The binder covers a broad patch of helices, strands and loops, rich in aromatic and other hydrophobic side chains, on an unannotated protein from a freshwater metagenome. All structures and binding outcomes here are computed, not measured.

Target sequence: MSEIVNLKHGKLIGIKTSVFTIFNQEKYDPRAIPGAWQEFFAKASGTNLTNTKIFYGASIPSMSMDTPMDYFAGAIVDENTQVPDGFESVEIPEGNYLCHIHVGPITDIAGSYEKTYMEILPSSGKEMRPAPHLEIYNSELNPMDEKYEMTIAVPIL

Starting minibinder, 67 residues: MIKISIKTAAQLIASFQPLFISFINLRIKLKEKGSSDEEEEKKIKEIFFKLLKNFKKNLKKKLEEIL

Backbone model:
Amino acid sequence: MSEIVNLKHGKLIGIKTSVFTIFNQEKYDPRAIPGAWQEFFAKASGTNLTNTKIFYGASIPSMSMDTPMDYFAGAIVDENTQVPDGFESVEIPEGNYLCHIHVGPITDIAGSYEKTYMEILPSSGKEMRPAPHLEIYNSELNPMDEKYEMTIAVPIL
Amino acid sequence: MIKISIKTAAQLIASFQPLFISFINLRIKLKEKGSSDEEEEKKIKEIFFKLLKNFKKNLKKKLEEIL
């Protein structure tokens, strides 16, 4: 299921980590992103950042495969929200996103990313814009469910 | 408990979006250079899908380790 959604300008407050992909197998660390999420929830406990059930992974495109890509694990808040000690932030510019909702076993998620980037995006006639790419999680969902849901959001013009 | 479930999901899926971003950007850069070398694009696609296949295999193995 896919649709185009406009998101208001917001601020993602969370934990930043540097990510190399498996294109750089020597530097790839599969613990980087899960570690950022673990740290986020550990530090966010007792803050207003967890007053929502919706959480965001944001991938900031890099200029080169030889440089890491920044990834933020956190929550989107109003742009005027103060960043608590121990957190970092990135702006999420107002704009359109091509959103694809994965529905199914989490082991099929690779197919949803492939469909989004290799089928839906090219077929849409839309072009990516230079903004964070989003993964949208609902914290109430169990990733082991046969109908797990997660949204892949691609910033488009 | 619910917060742990996002960490579990991230263990299984979180590197896919950066991977696809990197691949798309590489293809855009080749196109902007005016490259018409079909063999270079084909080689890059082959490398990407080979890496993706191995990544999918490791995902299934990692799921078995969590269960």

Each variant is built on and compared with the reference, the best design so far. Substituted positions are always the binder's, and the residues they contact are the target's.

Is a variant with I to L at position 13 and N to I at position 25 predicted to hold the target more tightly? I13 rests against I106, I109, Y137 and M150, while N25 only grazes P61, S62 and M128.

Prediction: Seemingly yes, and both substitutions carry forward. L13 keeps the same partners and I25 settles against P61. Better hydrophobic fit at either position could be responsible.

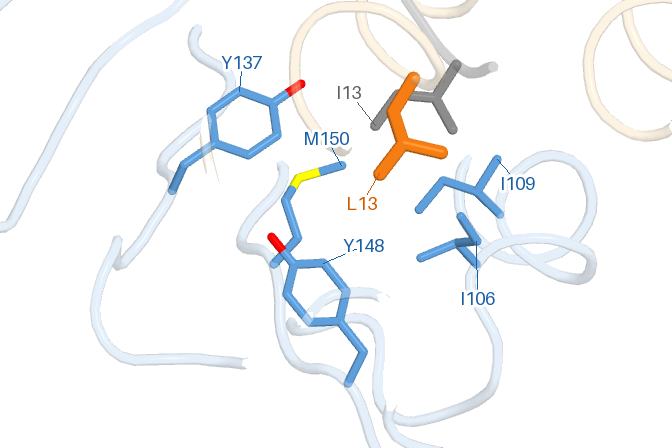
I to L at position 13, with the old side chain gray, the new one orange, and target residues including I106, I109 and Y137 blue. The close-ups each come from a single predicted structure, whose polar contacts are dashed; the text follows the consensus of the predictions, so the two can differ.

Should the binder stick better with I to L at position 21, K to V at position 29 and K to R at position 56? I21 contacts P61, M69, Y117 and H133, K29 meets M65, and K56 touches A110 and forms a salt bridge with E114.

Prediction: No, expected binding is far worse. No reliable pose emerges, and the loss cannot be assigned to one substitution.

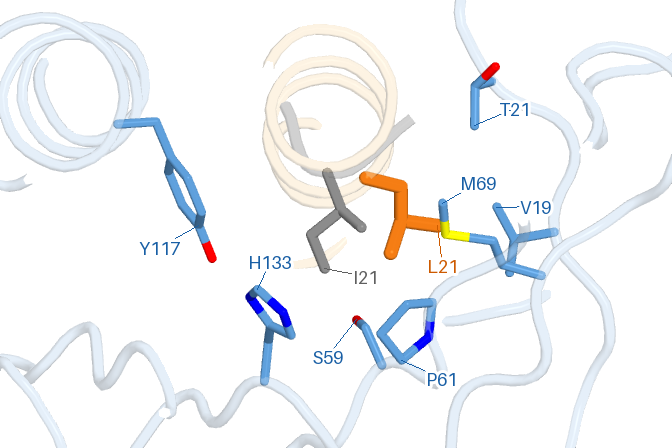
I to L at position 21, near target P61, M69, Y117 and H133.

How should F to H at position 48 rank against the reference? F48, in the binder's third helix, lies against I22 and M118.

Prediction: Far below it, with no dependable pose. A smaller, more polar ring probably suits these hydrophobic partners poorly.

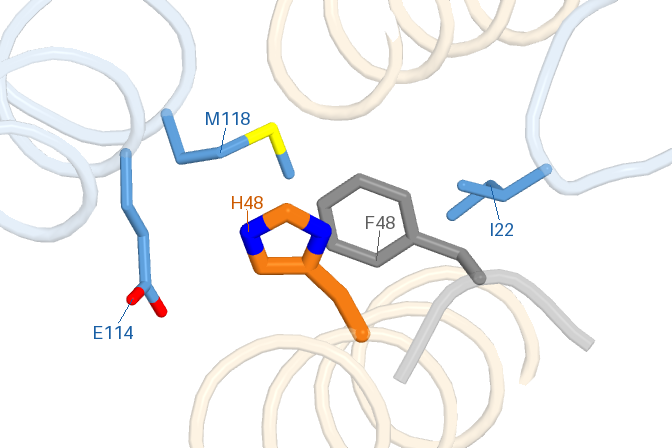
F to H at position 48, with target I22, E114 and M118.

Do A to I at position 10 and A to L at position 14 enhance predicted affinity? A10 sits against W37 and Y137, and A14 skims I33, W37, Y71, E135 and Y137.

Prediction: No, computed affinity is greatly diminished, and the binder cannot be placed reliably. One or both larger side chains may lack room among the target's rings.

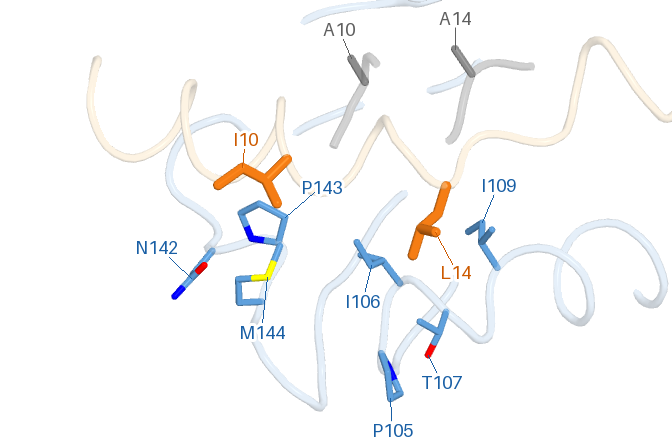
A to I at position 10 and A to L at position 14, laid onto the earlier pose, with target I106, I109 and P143.

True or false: Q to Y at position 11 would cost some predicted binding. Q11, in the first helix, touches P34 and hydrogen bonds to its backbone.

Prediction: False; modelled binding is about the same, and the reference stays. Y11 only brushes P34 and Q38, suggesting that the hydrogen bond is dispensable.

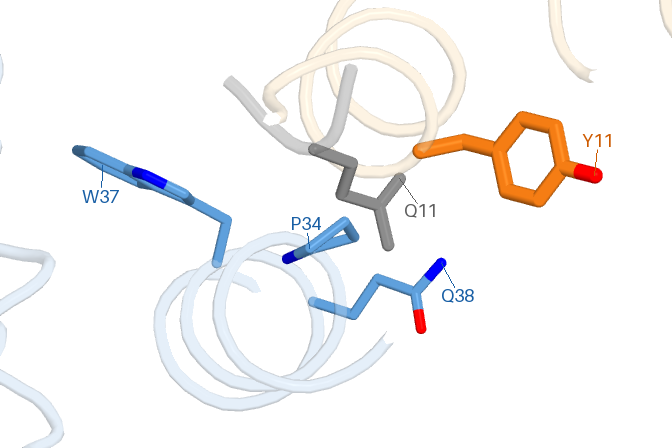
Q to Y at position 11, beside target P34, W37 and Q38.

Does the modelled grip tighten with I to E at position 2 and F to M at position 48? I2 has no steady partner, while F48 contacts I22 and M118.

Prediction: Seemingly not; it loosens. M48 keeps M118 but loses I22, and the salt bridge from binder K56 to E114 disappears. Losing the phenyl ring is a plausible cause, though E2 may contribute.

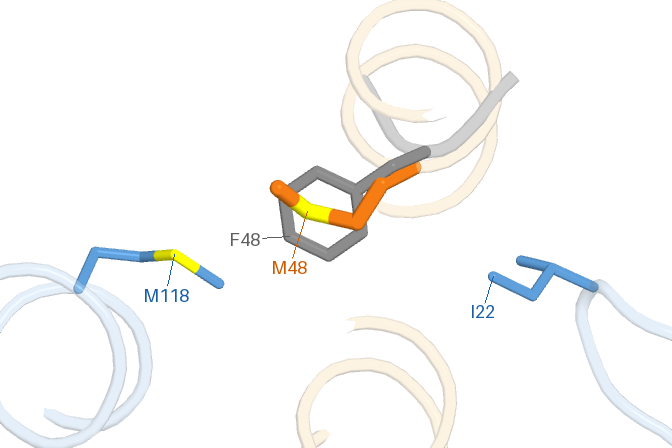
F to M at position 48, with target I22 and M118.

Would you expect I to V at position 47 to make the binder stick better? I47, in the third helix, just reaches I22.

Prediction: No, expected binding stays roughly where it was, and the reference stands. V47 contacts I22 and Q25 without evident benefit.

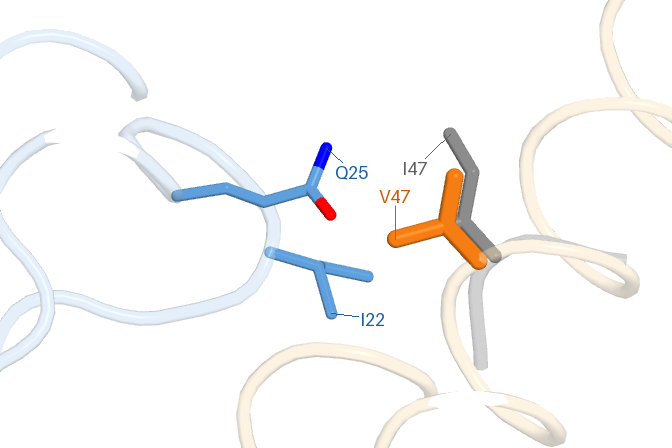
I to V at position 47, near target I22 and Q25.

Where should S to F at position 22 rank? S22, in the second helix, lightly touches T21, I22 and M69.

Prediction: Far below the reference. No trustworthy pose is found, perhaps because a ring cannot fit where serine does. Light contact need not mean spare room.

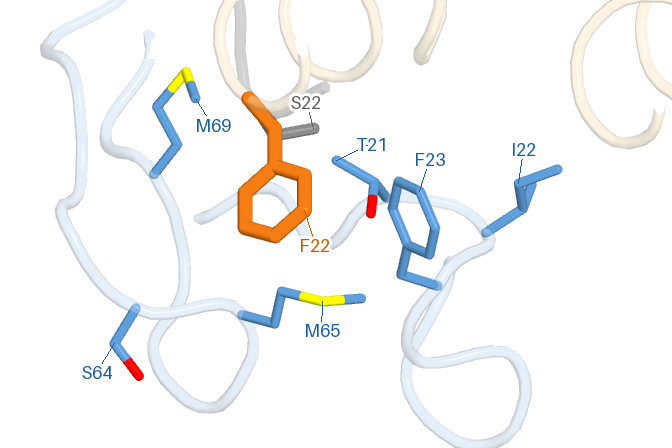
S to F at position 22, among target T21, I22, F23 and M69.

Is computed affinity enhanced by Q to A at position 17, F to M at position 20 and L to I at position 63? Q17 contacts Y113, Y117, H133 and E135, hydrogen bonding to Y117 and the L134 backbone. F20 lies against Y113, E114, Y117 and M118, and L63 against I106 and M144.

Prediction: No, it is sharply diminished. Without a reliable pose, the contacts cannot show which substitution is responsible.

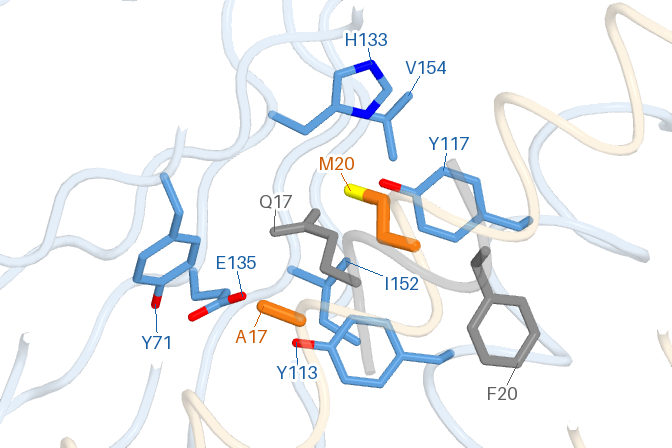
F to M at position 20 and Q to A at position 17, laid onto the earlier pose, with target Y113, Y117 and H133.

True or false: F to Y at position 23 would cost some predicted binding. The binder's F23, in the second helix, leans on M118.

Prediction: False; it gains modelled binding and becomes the reference. Y23 keeps M118 and adds I22, so the hydroxyl-bearing ring may bridge the two better.

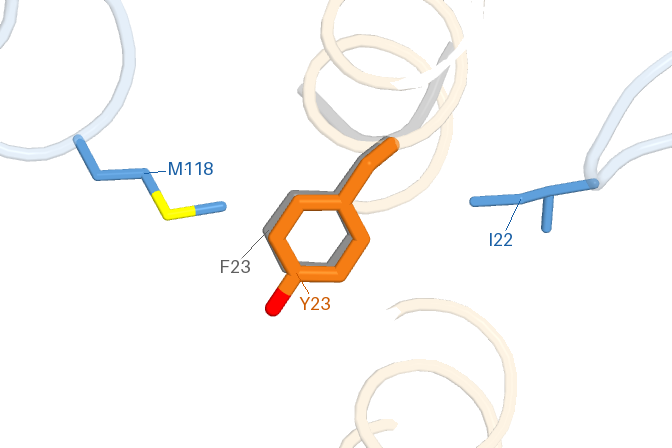
F to Y at position 23, with target I22 and M118.

Is F to L at position 20 expected to tighten the hold? F20, also in the second helix, nestles against Y113, E114, Y117 and M118.

Prediction: Seemingly not; the grip loosens greatly, leaving no dependable pose. Leucine is hydrophobic but probably cannot replace a flat ring beside the target's tyrosines.

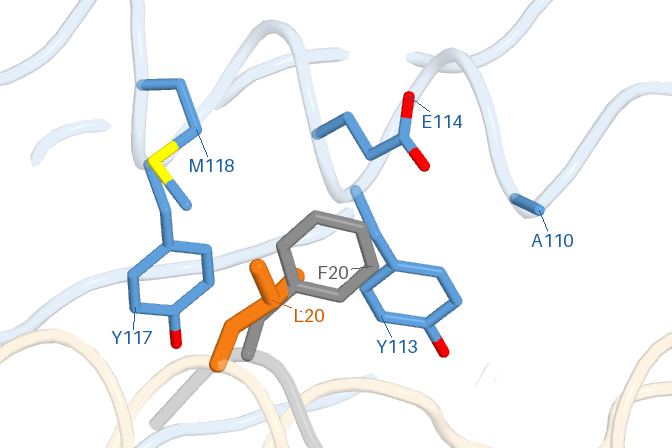
F to L at position 20, among target Y113, E114, Y117 and M118.

Should Q to A at position 17, on its own, make the binder stick better? Q17 sits among Y113, Y117, H133 and E135, with hydrogen bonds to Y117 and the L134 backbone.

Prediction: Yes, expected binding improves, and the substitution is kept. A17 touches only Y113, while binder I2 and I4 gain contact with N142. Glutamine's hydrogen bonds may not have repaid the cost of burying its polar group. The earlier variant containing A17 therefore probably suffered from its other substitutions.

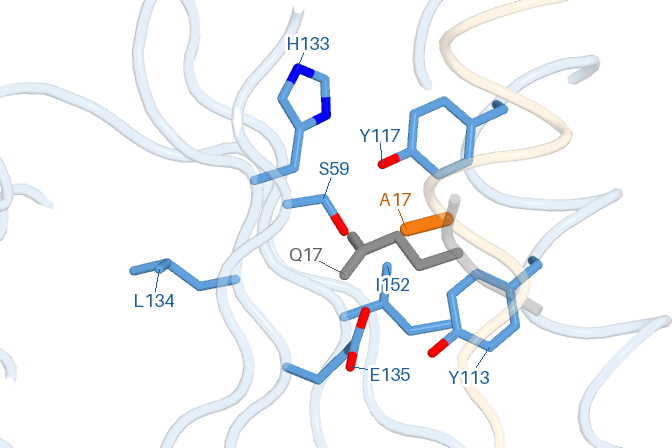
Q to A at position 17, near target Y113, Y117, H133 and E135.

How should F to I at position 20 rank? In this reference, F20 still contacts Y113, E114, Y117 and M118.

Prediction: Far below the reference, with no reliable placement. Like leucine, branched isoleucine presumably lacks the broad aromatic face that suits this site.

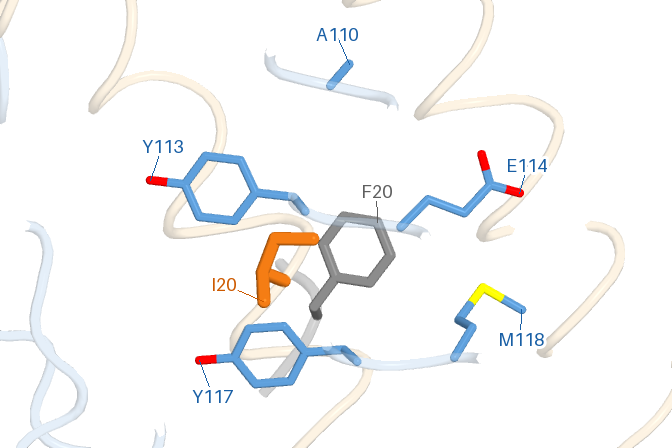
F to I at position 20, with target Y113, Y117 and M118.

Does N to D at position 58 enhance predicted affinity? N58, in the third helix, rests on P30.

Prediction: No, computed affinity is greatly diminished. D58 has no steady partner, and binder I2 and I4 lose N142. A negative charge may be unwelcome beside P30, though the contacts hardly explain so large a drop.

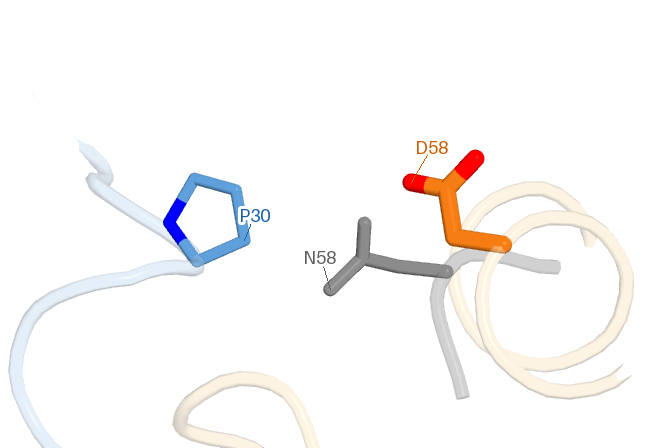
N to D at position 58, beside target P30.

True or false: L to Q at position 12, S to K at position 22 and L to V at position 63 would cost predicted binding. L12 touches P143, S22 hydrogen bonds to T21, and L63 meets M144.

Prediction: True, much modelled binding is lost. The pose shifts, with Q12 meeting P34 and V63 meeting T107. K22 contacts target F23, M65 and M69 and hydrogen bonds to the S64 and T67 backbones. Bulk at position 22 may again disturb the fit, but its effect is not isolated.

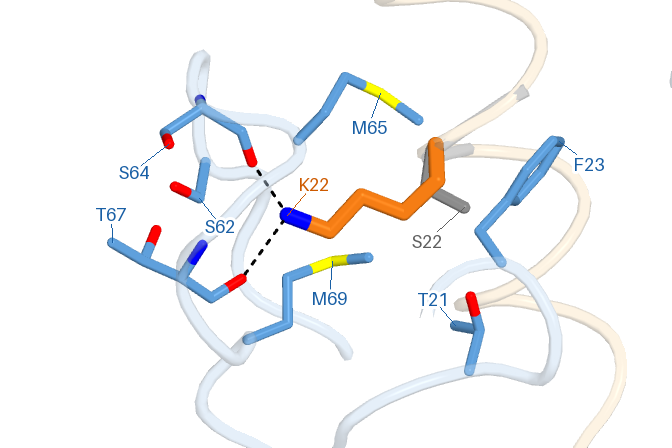
S to K at position 22, among target T21, F23, S64, M65 and T67.

Does F to L at position 16 give a tighter modelled hold? F16, in the loop before the second helix, lies on I109, A110 and Y113.

Prediction: Seemingly not; the grip loosens. L16 keeps the same partners, so local contacts do not explain the loss. Farther away, binder I2 and I4 let go of N142.

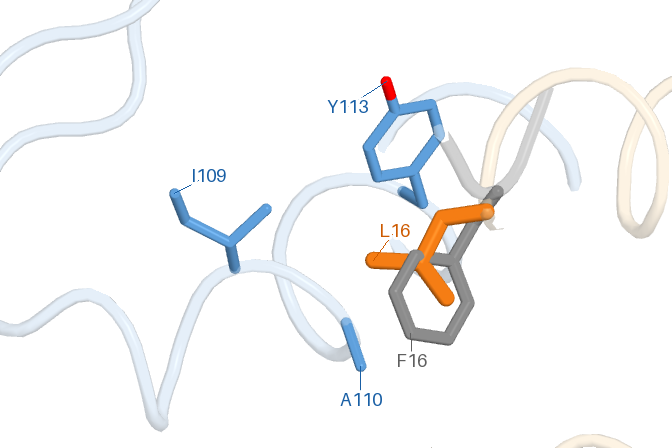
F to L at position 16, with target I109, A110 and Y113.

Would you expect better sticking from K to Q at position 7? K7, in the first helix, only grazes Q38.

Prediction: Yes, expected binding improves, and this becomes the reference. Q7 lies against Q38 and F41, where a neutral amide may settle more easily than a charged lysine. Contacts near the binder's N terminus also rearrange.

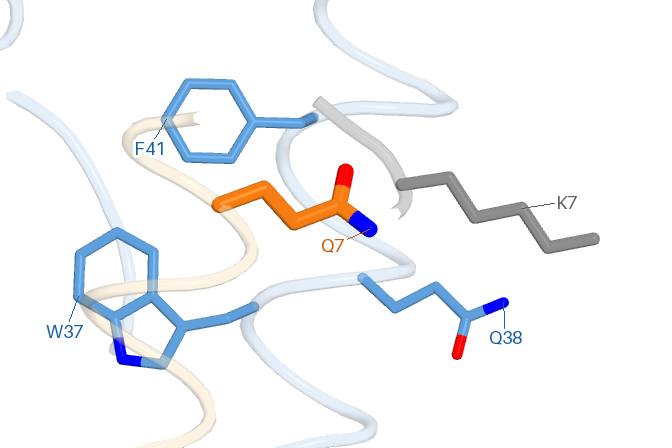
K to Q at position 7, the old binder laid onto the new pose, with target W37, Q38 and F41.

Where should a variant with Q to G at position 11, F to P at position 16 and L to M at position 67 rank? Q11 touches P34 and hydrogen bonds to its backbone, F16 contacts I109, A110 and Y113, and L67 meets M144.

Prediction: Above the reference, and all three carry forward. G11 skims P34 and Q38, P16 retains only Y113, and M67 stays on M144. Glycine and proline may favor a useful backbone shape, something leucine at position 16 would not supply, but no single substitution can be credited.

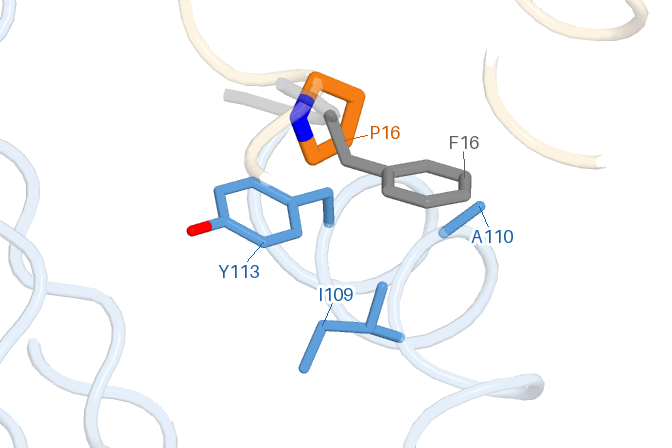
F to P at position 16, near target I109, A110 and Y113.

Do I to F at position 6 and A to V at position 9 enhance predicted affinity? In the first helix, I6 contacts F41 and A9 contacts P143.

Prediction: No, computed affinity is diminished. F6 reaches target W37, F41, F55, Y137 and S139, and V9 stays on P143. However, binder A10 loses Q38 and F41, and L13 loses W37, so the added bulk may displace its neighbors.

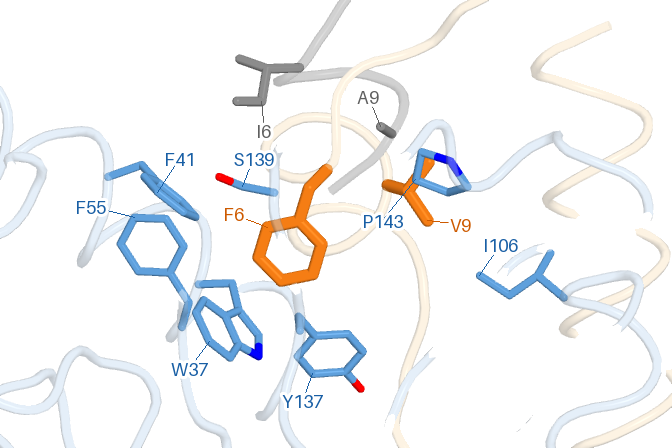
I to F at position 6 and A to V at position 9, the old binder laid onto the new pose, with target W37, F41, Y137 and P143.

The best design overall carries Q7, G11, L13, P16, A17, Y23, I25 and M67. It has a confidently modelled interface and is predicted to bind far better than the start.

Final sequence: MIKISIQTAAGLLASPAPLFISYIILRIKLKEKGSSDEEEEKKIKEIFFKLLKNFKKNLKKKLEEIM

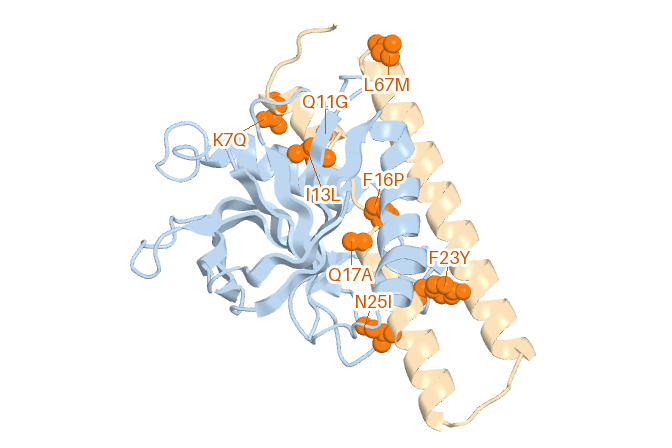
The whole final complex, target pale blue and binder pale orange, with side chains that differ from the start as orange spheres.

What does this target want from a binder? The predictions favor a largely hydrophobic second helix, with phenylalanine at position 20 against target Y113, Y117 and M118. Alanine is preferred to glutamine at 17, tyrosine at 23 spans target I22 and M118, and isoleucine remains at 21 against P61 and M69. In the third helix, they favor phenylalanine at 48 on target M118 and neutral asparagine at 58 on P30. Glutamine is preferred to lysine at 7, while binder G11, L13, P16, I25 and M67 are supported only in combinations.

The predictions argue against aliphatic replacements at position 20, histidine and possibly methionine at 48, leucine at 16 and aspartate at 58. They favor a small side chain at 22 and, judging from paired substitutions, no extra bulk at 6 and 9 or at 10 and 14.